# Designing a minibinder for a tRNA methyltransferase

The target is tRNA (adenine(22)-N(1))-methyltransferase from Mycoplasma feriruminatoris.

Target sequence: MLSFRLTQVANLINNTTTIADIGTDHAYLPIYLIKNNKAKLVYACDINQKPLKIANNNVKKFGLENQIFTILSDGLEFVKNKEILDIDYVTICGLGSQTILEILKNDHKKIKNYLICSNTSIKNLRLWAIKNNYLIKKEMFIFEDNRYYWLIEINKNKNLIS

Starting binder sequence: DDDDDLSDEEKREKVRKLLKEFKKKFKKLKEKYGDLDVEEIDVDDLTNKNVDDISVPVKSVREYLKSDRNDSPEEEAEVLEELIAMAKRYLEQ

Nothing here is measured: all structures and outcomes are computed predictions.

1. Problem: Would you expect the binder loop substitution D53K to destabilise the complex? Solution: No, its predicted stability stays about the same. D53 forms a salt bridge with target K138 and backbone hydrogen bonds with target K137 and E139, whereas lysine only grazes all three. Binder E75 also loses its hydrogen bond to target Y148. These contacts appear dispensable, but the starting design remains the incumbent, the best so far.

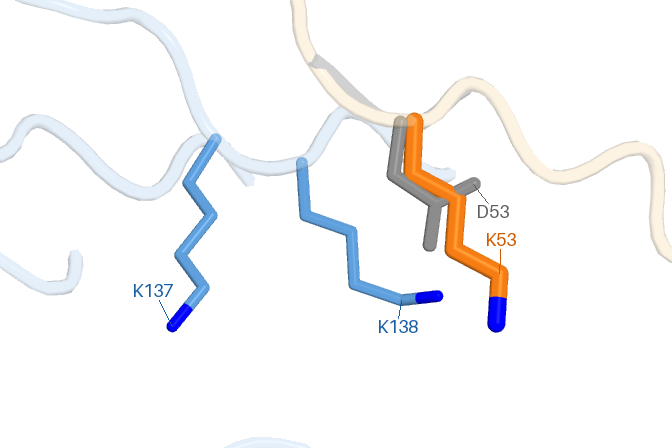
D53K beside target K137 and K138, with the old side chain gray, the new one orange and target residues blue. In every panel, a dashed line is a polar contact in that particular model; some don't hold up in repeat predictions, and the text doesn't count them.

2. Problem: Following N50V, E63Y and L83M, how does the binder compare with the incumbent? Solution: It is predicted to bind far worse. In the incumbent, loop residue N50 pairs backbones with target I136, while the helical E63 rests on target F143 and L83 on target F141 and W150. The variant cannot be placed reliably, so its contacts are unknown and no single substitution can be blamed.

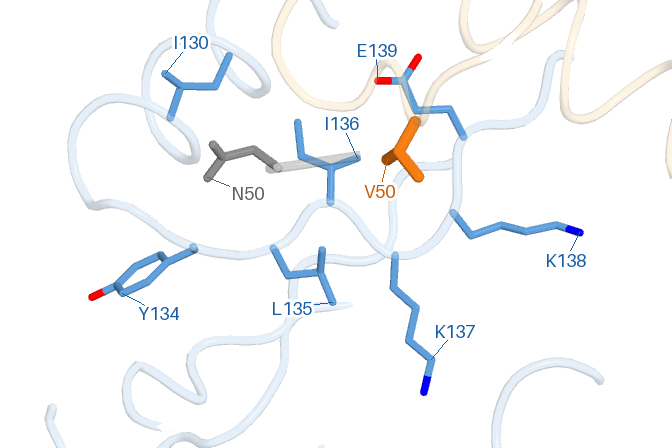
N50V, overlaid on the incumbent's pose, near target I130 and Y134 through E139.

3. Problem: Does the loop substitution S55D weaken or strengthen association with the target? Solution: Neither, according to the prediction. Aspartate keeps the serine's backbone hydrogen bond to target E139, a bond that needs no particular side chain. Packing against target M140 disappears, as does the hydrogen bond from binder E75 to target Y148, at no evident cost. The incumbent stays.

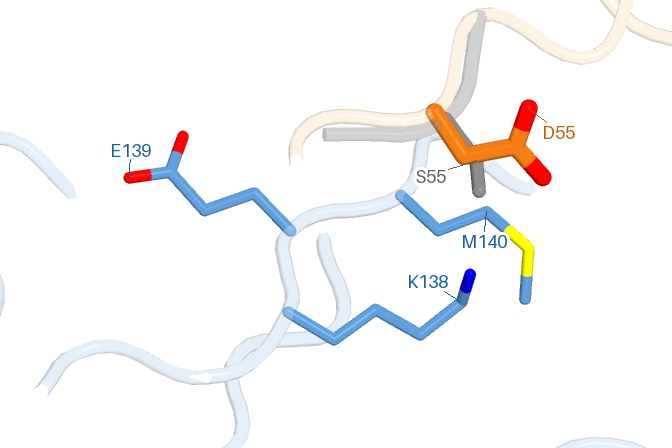
S55D beside target K138, E139 and M140.

4. Problem: Would you expect D2E, F26K and D53K together to destabilise the complex? Solution: No, the complex is predicted to be stabilised, and this variant becomes the incumbent. Binder positions 2, in a loop, and 26, in the first helix, make no lasting target contact before or after. K53 again gives up the aspartate's bonds to target K137, K138 and E139. Since D53K alone is neutral, the gain presumably involves at least one of its companions, but the contacts do not explain it.

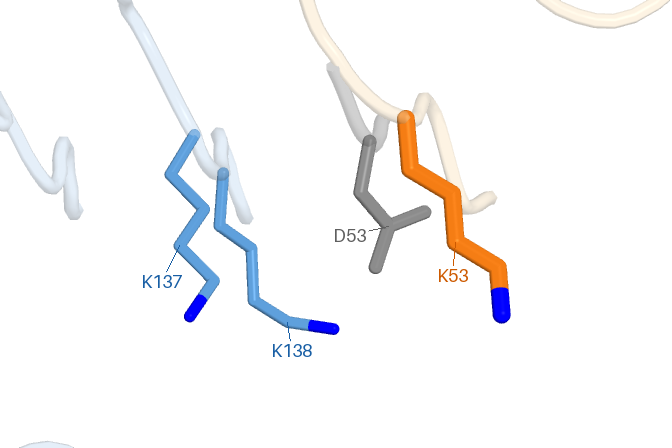
D53K next to target K137 and K138.

5. Problem: With S55K, R69A and E82F, how does binding compare with the incumbent's? Solution: It is predicted to be far worse. Binder E82, in the third helix, hydrogen-bonds to target S121 and the I122 backbone and forms a salt bridge with target R126. Phenylalanine can do none of this, and lies against target F141 and W150. In the binder's loops, A69 touches target N146 but lacks the arginine's hydrogen bond to it and its packing on target F143 and Y148. K55 gains backbone bonds to target E139 and F141 but brings a like charge near target K138. The binder shifts, and its P57, V61 and Y64 leave target F141. Any of the three substitutions could contribute.

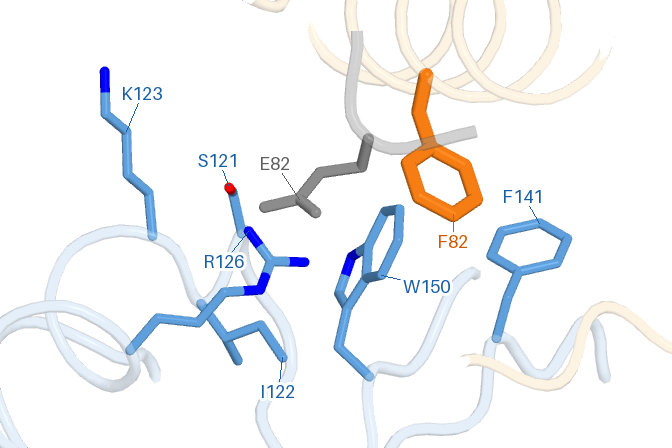
E82F among target S121, I122, K123, R126, F141 and W150.

6. Problem: Do E39Q, E40S and E82Q weaken or strengthen the association? Solution: They greatly weaken it in the prediction. Binder loop residue 39 trades its salt bridge with target K123 for simple packing, while position 40 only brushes that lysine either way. Q82 hydrogen-bonds to target S121 and R126, but loses the salt bridge and the bond to the target I122 backbone. Glutamine is nearly glutamate's shape, which suggests that charge matters at 39, 82 or both.

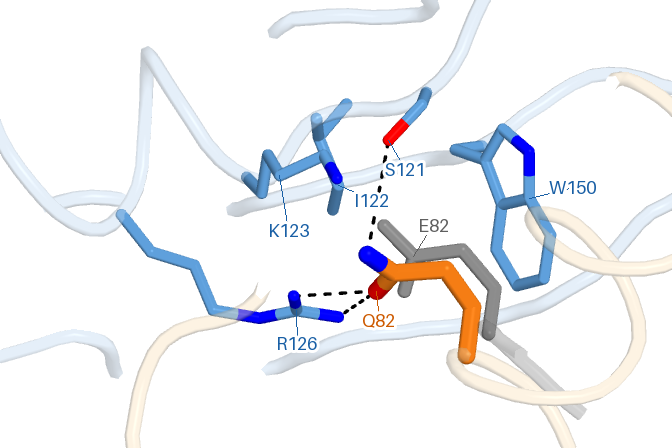
E82Q with target S121, I122, K123, R126 and W150.

7. Problem: Would you expect K49Y, E63L and E82I to destabilise the complex? Solution: Yes, it is predicted to be strongly destabilised, and no dependable binding arrangement emerges. In the incumbent, loop residue K49 has no steady target partner, and E63 lies on target F143. Isoleucine at 82 cannot supply glutamate's polar bonds to target S121, I122 and R126. That is a plausible cause, though this step does not isolate it.

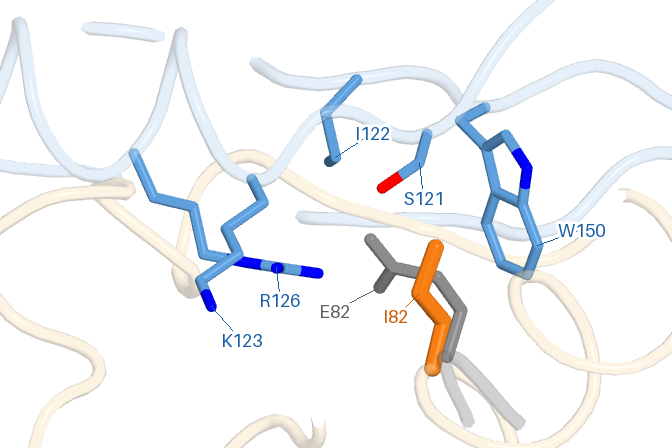
E82I, overlaid on the incumbent's pose, near target S121, I122, K123, R126 and W150.

8. Problem: Following E75D in the third helix, how does the binder compare with the incumbent? Solution: It is expected to bind comparably. E75 only skims target Y148 in the incumbent, and the shorter aspartate has no steady target contact, so there seems little to lose. The substitution is not kept.

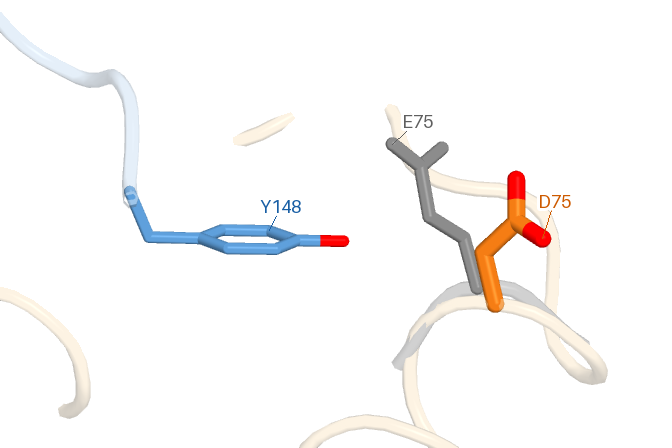
E75D near target Y148.

9. Problem: Does E82R weaken or strengthen the association? Solution: It sharply weakens the predicted association, leaving no trustworthy placement of the binder. This step isolates position 82. A longer, positive side chain replaces the glutamate that pairs with target R126 and sits against target S121 and W150, so repulsion and crowding are likely explanations. The phenylalanine, glutamine and isoleucine variants also fit a need for negative charge here.

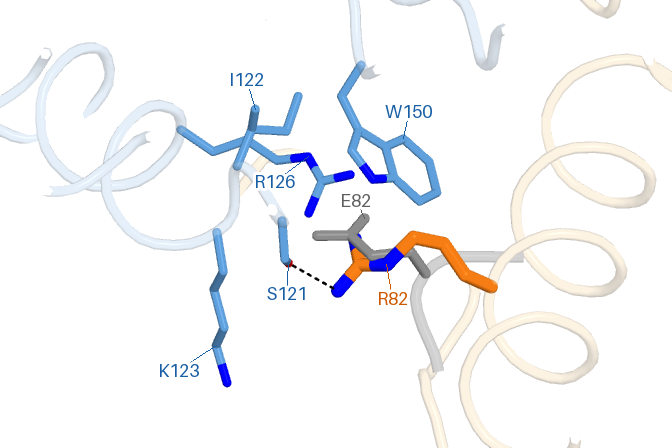
E82R beside target S121, I122, K123, R126 and W150.

10. Problem: Would you expect the loop substitutions E39R, E40S and D68E to destabilise the complex? Solution: Yes, its computed stability falls. R39 loses the salt bridge to target K123 and finds no steady replacement. Binder positions 40 and 68 remain marginal neighbours of target K123 and N146, respectively, while binder E78 and E82 stop packing against target S121. As in step 6, losing the acid at 39 may matter, but both variants carry E40S and another substitution.

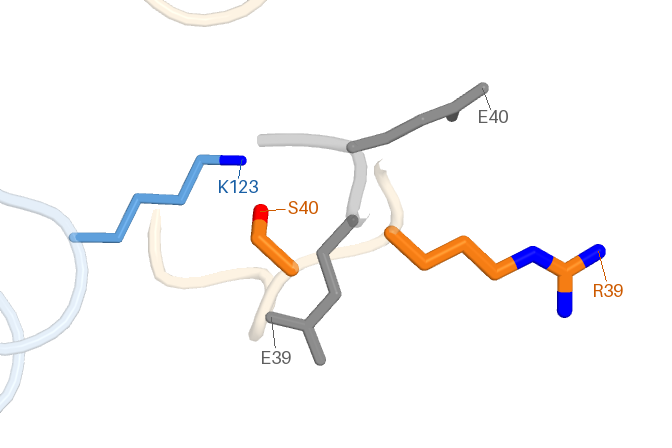
E39R and E40S near target K123.

11. Problem: After I41Y, S60F and R69S, how does the binder compare with the incumbent? Solution: It is predicted to bind worse. Where loop residue I41 just reaches target R126, tyrosine hydrogen-bonds to it and leans on target K123. In the second helix, F60 turns the serine's faint contacts into packing against target F4, F141, I142 and F143. S69, however, loses the arginine's hold on target F143, Y148 and N146. That loss may outweigh the gains; added contacts alone do not ensure a better design.

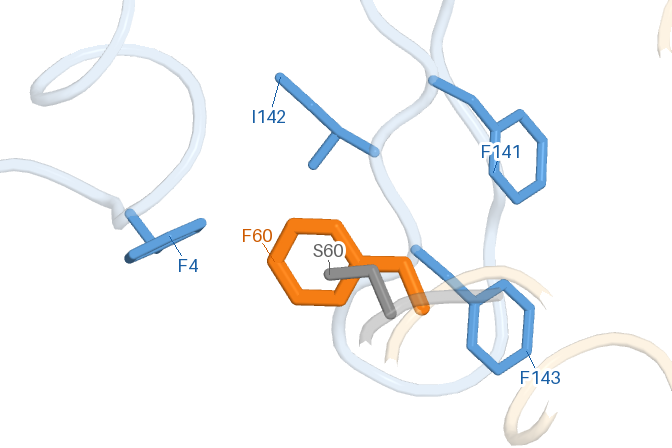
S60F with target F4, F141, I142 and F143.

12. Problem: Does V79Y in the third helix weaken or strengthen the association? Solution: It is predicted to weaken it severely. Binder V79 nestles against target Y148, part of an aromatic patch with F141, F143 and W150. Tyrosine is probably too bulky for that space, although the variant's placement is too uncertain to confirm a clash.

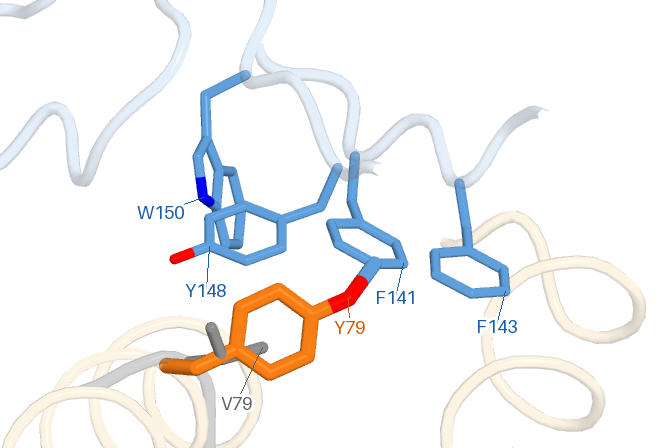
V79Y near target F141, F143, Y148 and W150.

13. Problem: Would you expect S55D, now made on the incumbent from step 4, to destabilise the complex? Solution: No, the modelled complex is stabilised, and the variant becomes the incumbent. Here S55 only grazes target K138 and E139, and D55 makes no steady target contact. Nearby, binder V51 gains a backbone hydrogen bond to target I136, and binder D52 gains both a backbone bond and a salt bridge to target K137. Binder R69 leaves target F143. The benefit seems indirect, through a rearranged loop, and the neutral result of step 3 suggests that it depends on the surrounding sequence.

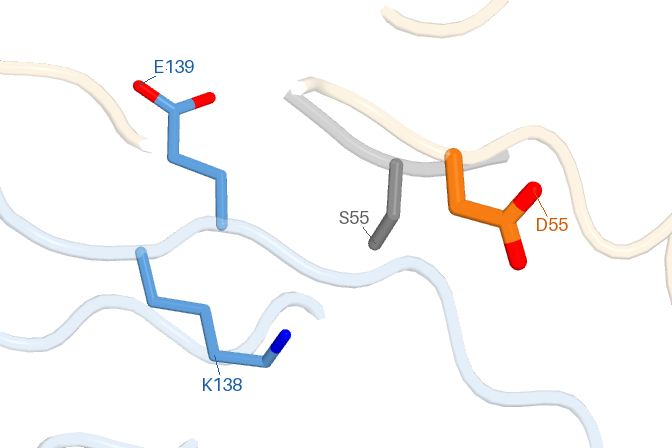
S55D near target K138 and E139.

14. Problem: Following the loop substitutions N48S, N50D and I54V, how does the binder compare with the incumbent? Solution: It is expected to bind worse. S48 newly brushes target L135, D50 turns a slight contact with target I136 into a backbone bond, and position 54 still skims target E139. Binder D52 and K53 now pair backbones with target I136 and K137, taking the places of V51 and D52, and binder E40 loses its backbone bond to target K123. This one-residue slip in pairing may be the cost.

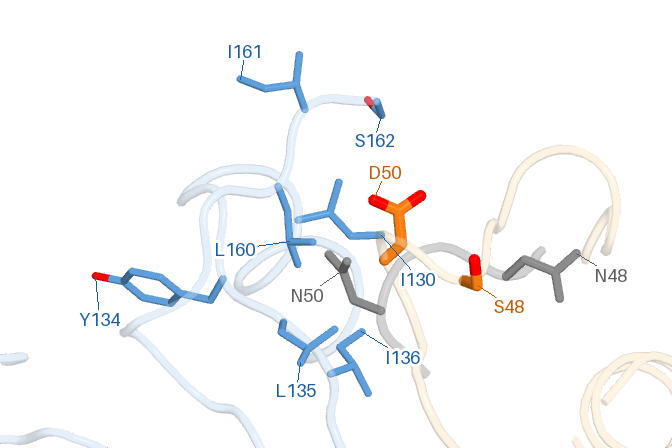
N50D and N48S near target I130, Y134 through I136 and L160 through S162.

15. Problem: Do N48S, I54V and E63G weaken or strengthen the association? Solution: They weaken the predicted association. S48 and V54 make only glancing contact with target I130 and E139, respectively. G63 loses most of the glutamate's packing on target F143, and glycine may also loosen the second helix. Binder N50 gains bonds to the backbone of target Y134 and I136, but binder V51 and D52 lose their bonds to target I136 and K137. Step 14 shares N48S and I54V and also disturbs this loop, so E63G cannot take the blame alone.

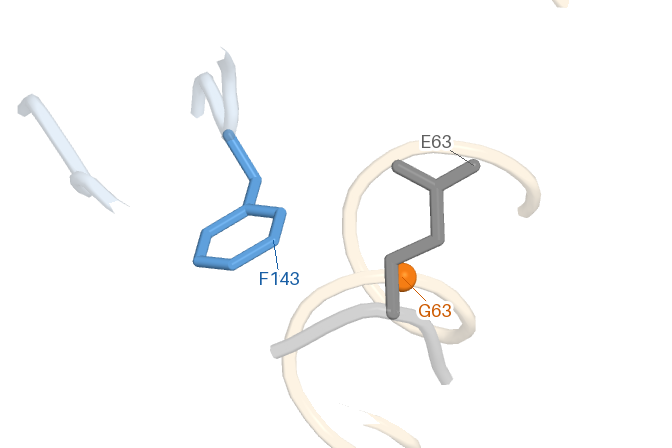
E63G beside target F143.

The best design is the incumbent from step 13. It carries D2E, F26K, D53K and S55D and is predicted to bind far better than the start, with a confidently modelled interface.

Final binder sequence: DEDDDLSDEEKREKVRKLLKEFKKKKKKLKEKYGDLDVEEIDVDDLTNKNVDKIDVPVKSVREYLKSDRNDSPEEEAEVLEELIAMAKRYLEQ

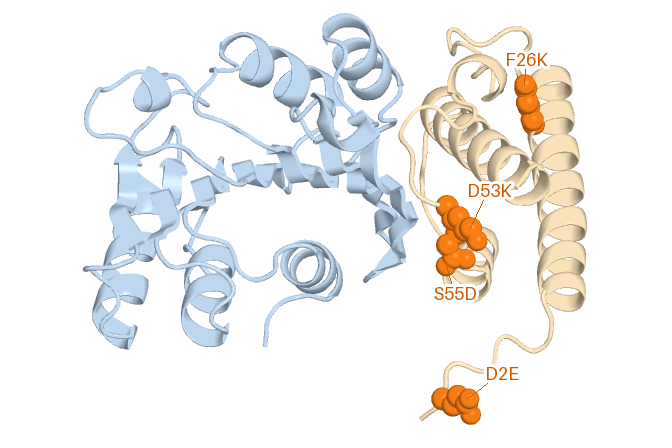
The whole final complex, with the target pale blue, the binder pale orange and side chains that differ from the start as orange spheres.

The predictions favour a binder that meets the target's basic residues with acids. The clearest case is glutamate at 82, which pairs with target R126 and hydrogen-bonds to target S121 and the backbone of I122 and K123; every variant replacing it fares far worse. Glutamate at 39, opposite target K123, also looks preferable, though it is only ever changed alongside other positions.

The target's aromatic patch of F141, F143, Y148 and W150 is covered by binder P57, V61, Y64, V79, L83 and M86, with E63, S67 and R69 adding packing. The predictions favour a compact hydrophobic residue at 79 and, less certainly, keeping E63 and R69, whose long side chain also reaches the target N146 backbone. Along target I136 and K137, they favour backbone pairing through binder V51 and D52, an arrangement that appears once D55 joins the substitutions of step 4. They argue against neutralising or reversing the key acids, adding bulk at 79 and disturbing that loop pairing.